A tryptophan, set among helices with leucine, isoleucine and methionine side chains, marks this site on a chitinase from an unclassified Paenibacillus. Structures and outcomes here come from a prediction model: plausible guesses, not measurements.

Target: MLSWNFNYGLFSSIIYGDKSVLLDNPEIVAADGKIGYMTAILFWMTPQVPKPSAHDVMVGRWKPNAQERSLGLDSPGFGITIMVLNGLEANLGETEGSPVQRRAGHYRDITKRMGIDITGEKVDTLNMKPFES

Starting minibinder: MDSFKFKNEKLFTKVLAAMLELLATFQEGKKGEVDMDEIYNFVDFMVKKLKESGKKEFTDKDYLDAFIDTAEDFDDEDAKELGKELRKILN

Every swap changes the binder, and the residues it touches are the target's. Each step is compared with the reference, the best design so far.

## Step 1: M1F

Binder Met1, in a loop, grazes the target's Ile14. Does M1F weaken the interaction?

Result: Yes, it is predicted to. Phe1 finds no lasting partner, and binder Thr25 loses its hydrogen bond to the target's Arg103.

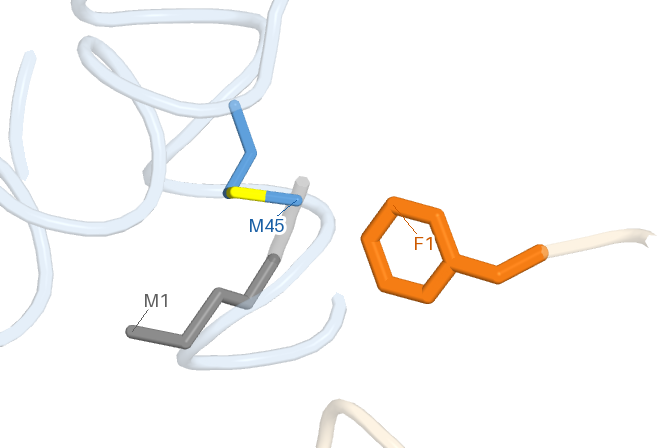
M1F near target Met45, with the old binder overlaid on the new pose (old side chain gray, new orange, target blue). The close-ups each come from a single predicted structure, whose polar contacts are dashed; the discussion ignores those that don't recur across predictions.

## Step 2: M36F

Binder Met36, on helix 2, rests against the target's His106. Is M36F a help, a hindrance or neither?

Result: A predicted hindrance. Phe36 keeps His106, but the binder shifts, perhaps because a rigid ring adapts less readily than methionine.

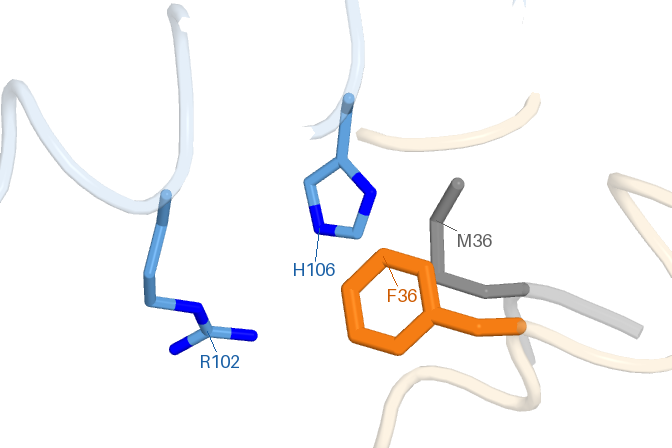
M36F with target Arg102 and His106.

## Step 3: T13L

Binder Thr13, on helix 1, touches the target's Ile116. How does T13L affect affinity?

Result: Predicted affinity increases, making this the reference. Leu13 keeps Ile116, and binder Lys10, Lys14 and Val15 gain contacts. Leucine probably suits both this greasy partner and the helix better than threonine.

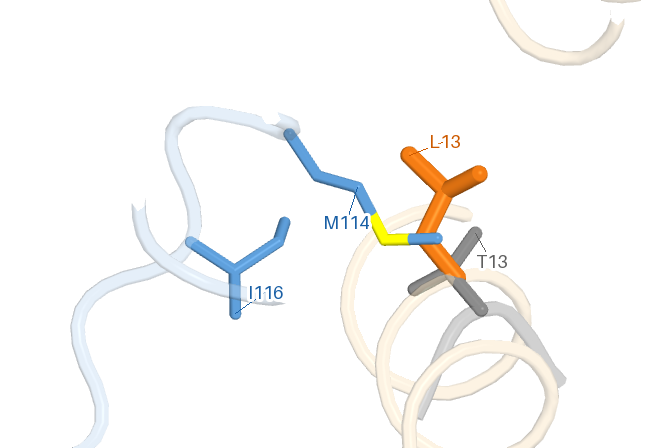
T13L with target Met114 and Ile116.

## Step 4: F4W and K14F

Binder Phe4, in a loop, touches the target's Val59 and Arg61. On helix 1, Lys14 lies against Met58, Tyr107 and Ile116 and forms a salt bridge with Glu121. Would F4W with K14F tighten or loosen the grip?

Result: Loosen it greatly, in the model. The binder moves, leaving Trp4 just brushing Glu121 and Phe14 brushing Trp44. The lost salt bridge may matter, but neither swap is tested alone.

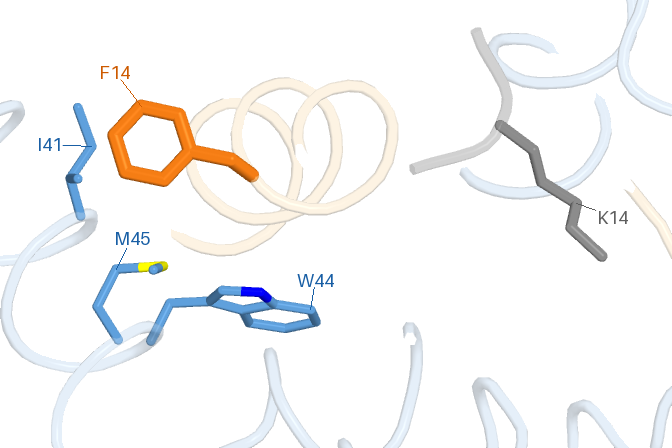
K14F near target Ile41, Trp44 and Met45, with the old binder overlaid on the new pose.

## Step 5: F12M

Binder Phe12, on helix 1, has no stable target contact. Does F12M weaken the interaction?

Result: Yes, predicted binding falls sharply. Met12 has no partner either, but binder Tyr63 loses the target's Trp44 and Met45. The ring may brace the binder's own fold.

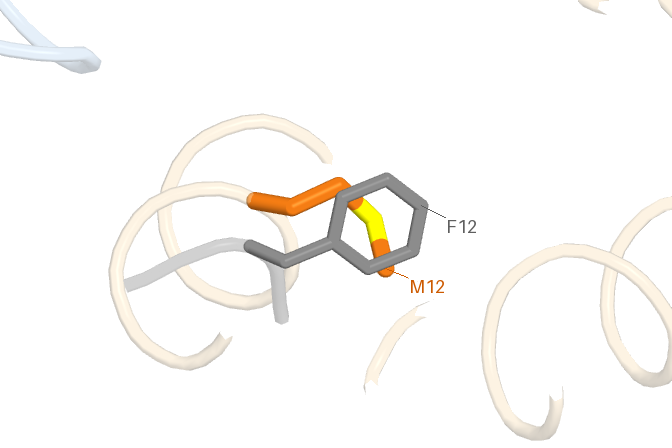
F12M, with no target residue close enough to draw.

## Step 6: M19F

Binder Met19, on helix 1, sits against the target's Ile41 and Trp44. What is the verdict on M19F?

Result: A hindrance, as modelled. Phe19 keeps both partners, while binder Leu23 loses Ile41. The ring may disturb nearby packing in this version of the binder.

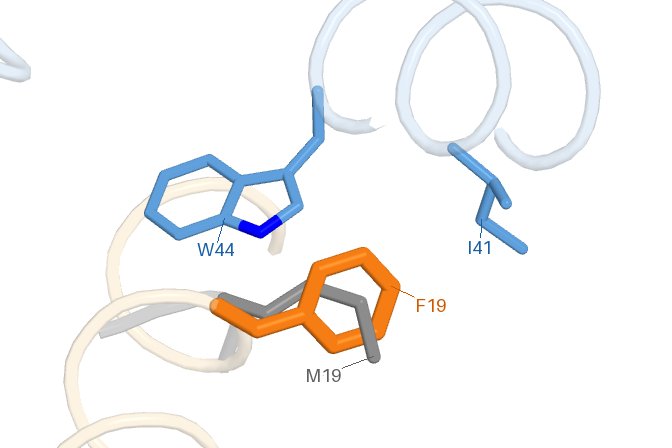
M19F with target Ile41 and Trp44.

## Step 7: L23V and V43Y

Binder Leu23, on helix 1, meets the target's Tyr37 and Ile41; Val43, on helix 2, meets Arg113 and Met114. What do L23V and V43Y do to affinity?

Result: Computed affinity drops steeply. Val23 keeps only Tyr37, and Tyr43 only Met114. Shorter reach at one position or excess bulk at the other could be responsible.

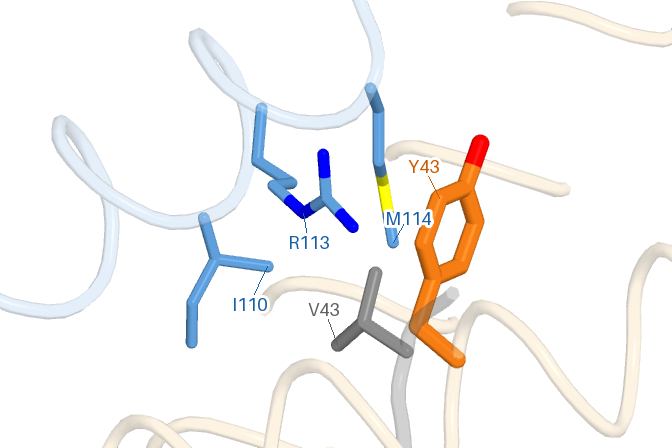
V43Y with target Ile110, Arg113 and Met114.

## Step 8: L20G and G29K

On helix 1, binder Leu20 contacts the target's Ile110, while Gly29 has no regular partner. Would L20G with G29K tighten or loosen the grip?

Result: Tighten it greatly, by prediction, and both swaps enter the reference. Gly20 hardly reaches Ile110, which binder Met36 now contacts. Lys29 lies near the target's Arg103, normally an unfavorable pairing of like charges. Removing leucine may let the helices settle closer, and lysine may steady helix 1, but the credit cannot be divided.

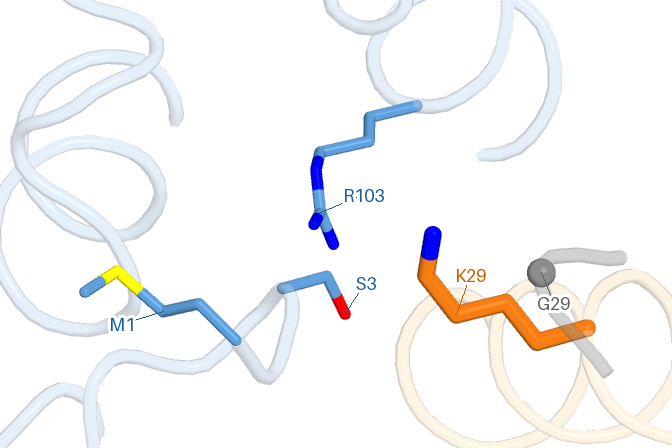
G29K with target Met1, Ser3 and Arg103.

## Step 9: K31Y and D69E

Neither binder Lys31 (helix 1) nor Asp69 (helix 3) consistently touches the target. Do K31Y and D69E weaken the interaction?

Result: Yes, the model expects so. Neither new residue gains a partner, and one hydrogen bond elsewhere replaces another. The contacts offer no clear explanation.

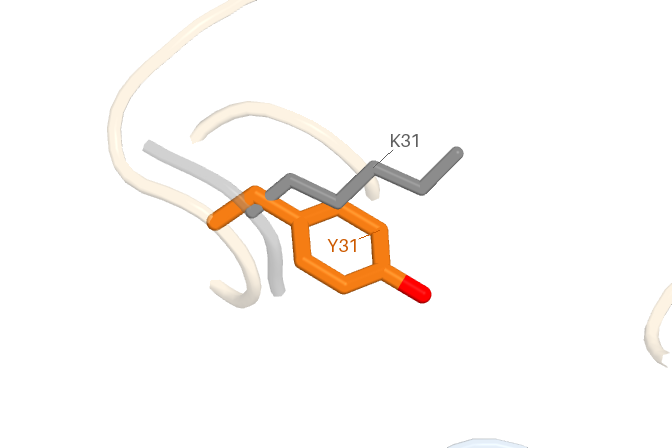
K31Y, with no target residue within drawing range.

## Step 10: L22F

Binder Leu22, on helix 1, nestles among the target's Trp4, Ala40, Ile41 and Trp44. Does L22F help, hinder or do neither?

Result: It is predicted to hinder. Phe22 trades Trp4 and Ile41 for the target's Met1 and Leu85, suggesting that the ring is too bulky to sit as leucine does.

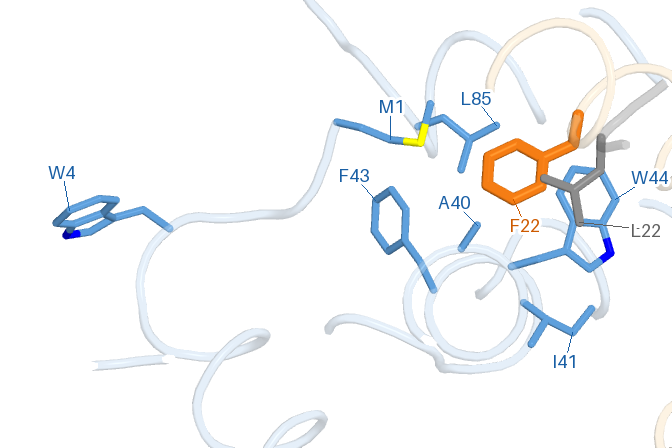
L22F with nearby target residues, including Trp4, Ala40, Ile41 and Trp44.

## Step 11: E9K and M19F

On helix 1, binder Glu9 now lacks a steady partner, and Met19 touches only the target's Trp44. How do E9K and M19F affect affinity?

Result: No discernible effect is predicted, so the reference stays. Lys9 remains unpaired, and Phe19 adds Ile41. The ring's cost in step 6 may depend on its surroundings, or E9K may offset it.

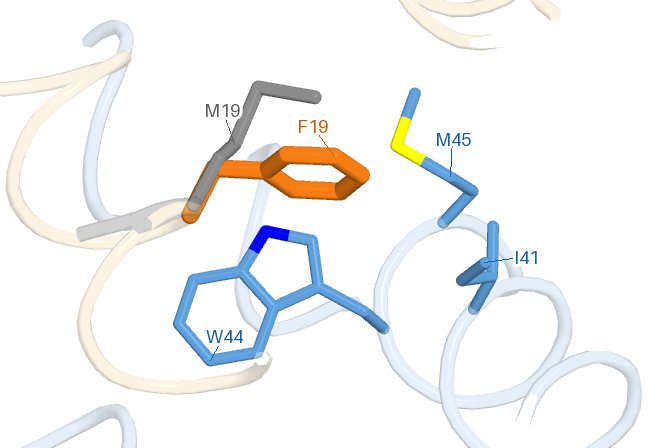
M19F with target Ile41, Trp44 and Met45.

## Step 12: K14R and V15N

On helix 1, binder Lys14 touches the target's Ile118 and pairs with Glu121; Val15 lies against Met58 and Val59. Would K14R with V15N tighten or loosen the grip?

Result: Loosen it, the model suggests. Arg14 keeps the salt bridge and hydrogen-bonds to Met58's backbone but loses Ile118. Asn15 adds a hydrogen bond to His55. These bonds may not repay the cost of shedding water, though either swap could be responsible.

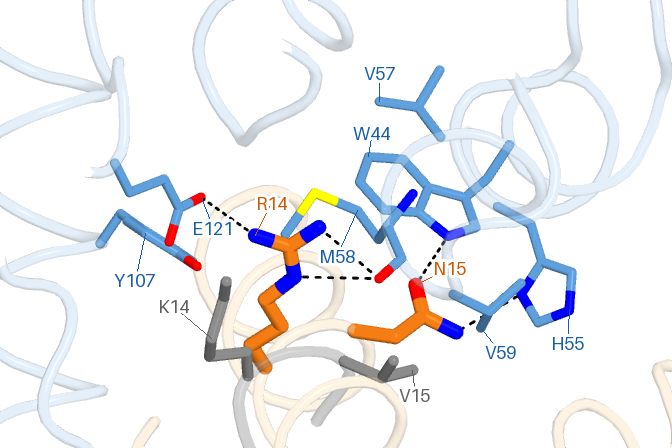
K14R and V15N with target residues including His55, Met58, Val59 and Glu121.

## Step 13: A24I and Y40F

Binder Ala24, on helix 1, touches the target's His106; Tyr40, on helix 2, touches Ile110 and Arg113. Do A24I and Y40F weaken the interaction?

Result: Yes, severely in the prediction. Ile24 adds Ile110 and Phe40 adds Asp109, but binder Met36 loses Ile110 and Glu21 loses Tyr107. Isoleucine may crowd its neighbors, although the missing hydroxyl could also matter.

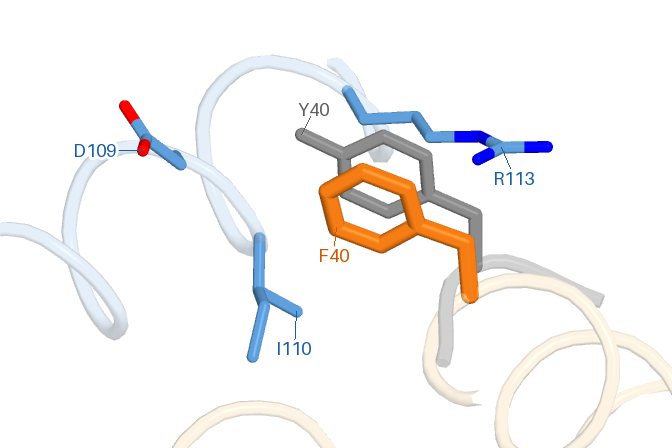
Y40F with target Asp109, Ile110 and Arg113.

## Step 14: A79F

Binder Ala79, on helix 4, makes no persistent target contact. Is A79F a help or a hindrance?

Result: Neither, really, as computed, and it is not kept. Phe79 reaches the target's Tyr37, while binder Glu28 loses its hydrogen bond to His106, possibly cancelling any gain.

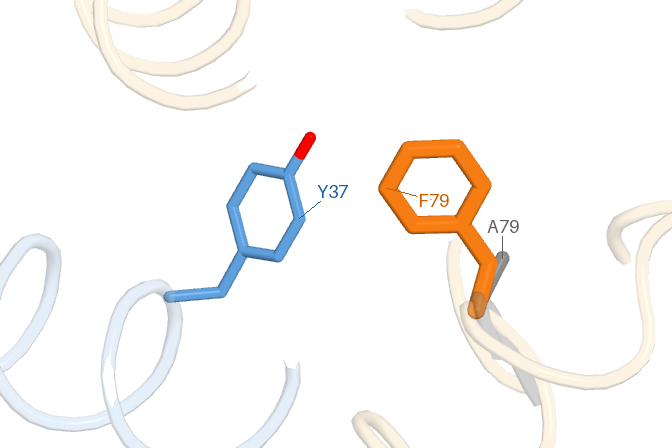
A79F with target Tyr37.

## Step 15: V15S and L22S

On helix 1, binder Val15 contacts the target's Met58 and Val59, and Leu22 contacts Trp4, Ala40, Ile41 and Trp44. What do V15S and L22S do to affinity?

Result: Predicted affinity is about unchanged, and the reference stands. Ser15 keeps Met58 and hydrogen-bonds to Trp44 and His55; Ser22 keeps only Trp44. The new bonds may compensate for lost packing.

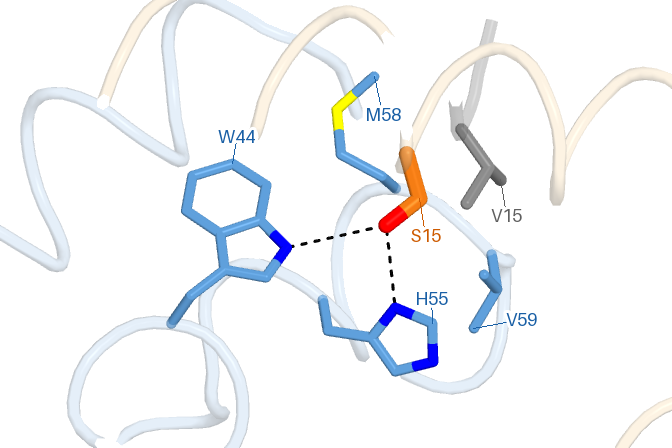
V15S with target Trp44, His55, Met58 and Val59.

## Step 16: A24V

Binder Ala24, on helix 1, sits against the target's His106. Would A24V tighten or loosen the grip?

Result: Loosen it greatly, according to the model. Val24 keeps His106, but binder Glu21 and Met36 lose the same partners as in step 13. This spot seems too tight for a branched side chain.

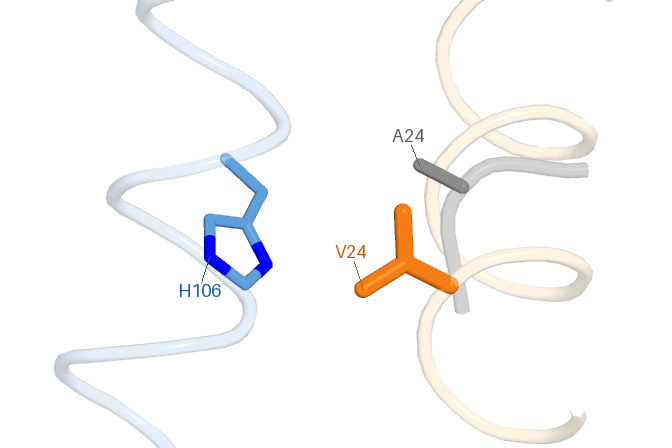
A24V with target His106.

## What does this target want?

The best design comes from step 8 and carries T13L, L20G and G29K. It is predicted to bind far better than the start, with a confidently modelled interface.

Final binder: MDSFKFKNEKLFLKVLAAMGELLATFQEKKKGEVDMDEIYNFVDFMVKKLKESGKKEFTDKDYLDAFIDTAEDFDDEDAKELGKELRKILN

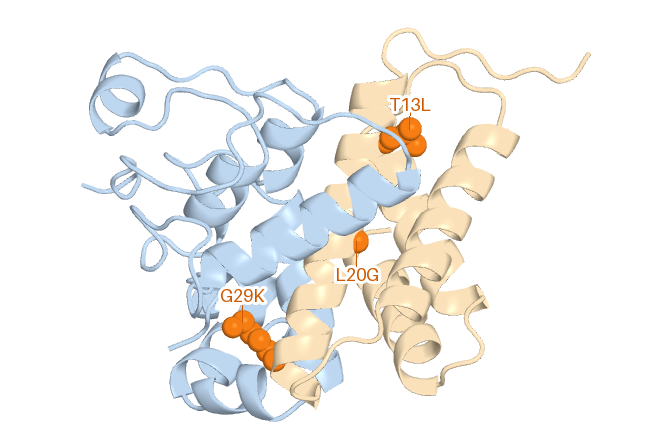
The final complex, target pale blue and binder pale orange, with changed side chains as orange spheres.

The predictions favor a largely nonpolar helix 1. Binder Leu13 covers the target's Met114 and Ile116, Ala17 and Ala18 lie against Tyr107, and Met19 and Leu22 meet Trp44. On helix 2, flexible Met36 spans the target's His106 and Ile110, while helices 3 and 4 add packing around Met45 and Met38.

Salt bridges border this core: binder Lys14 with target Glu121, Glu28 with Arg102, and Asp44 with Arg113. Of these binder positions, only 14 is varied, and never alone.

The predictions also favor alanine at binder position 24, phenylalanine at 12, and Gly20 together with Lys29. Serines at 15 and 22 are tolerated as a pair. Branching at 24 and phenylalanine at 1, 22 or 36 are predicted to cost affinity, and phenylalanine at 19 brings no modelled gain.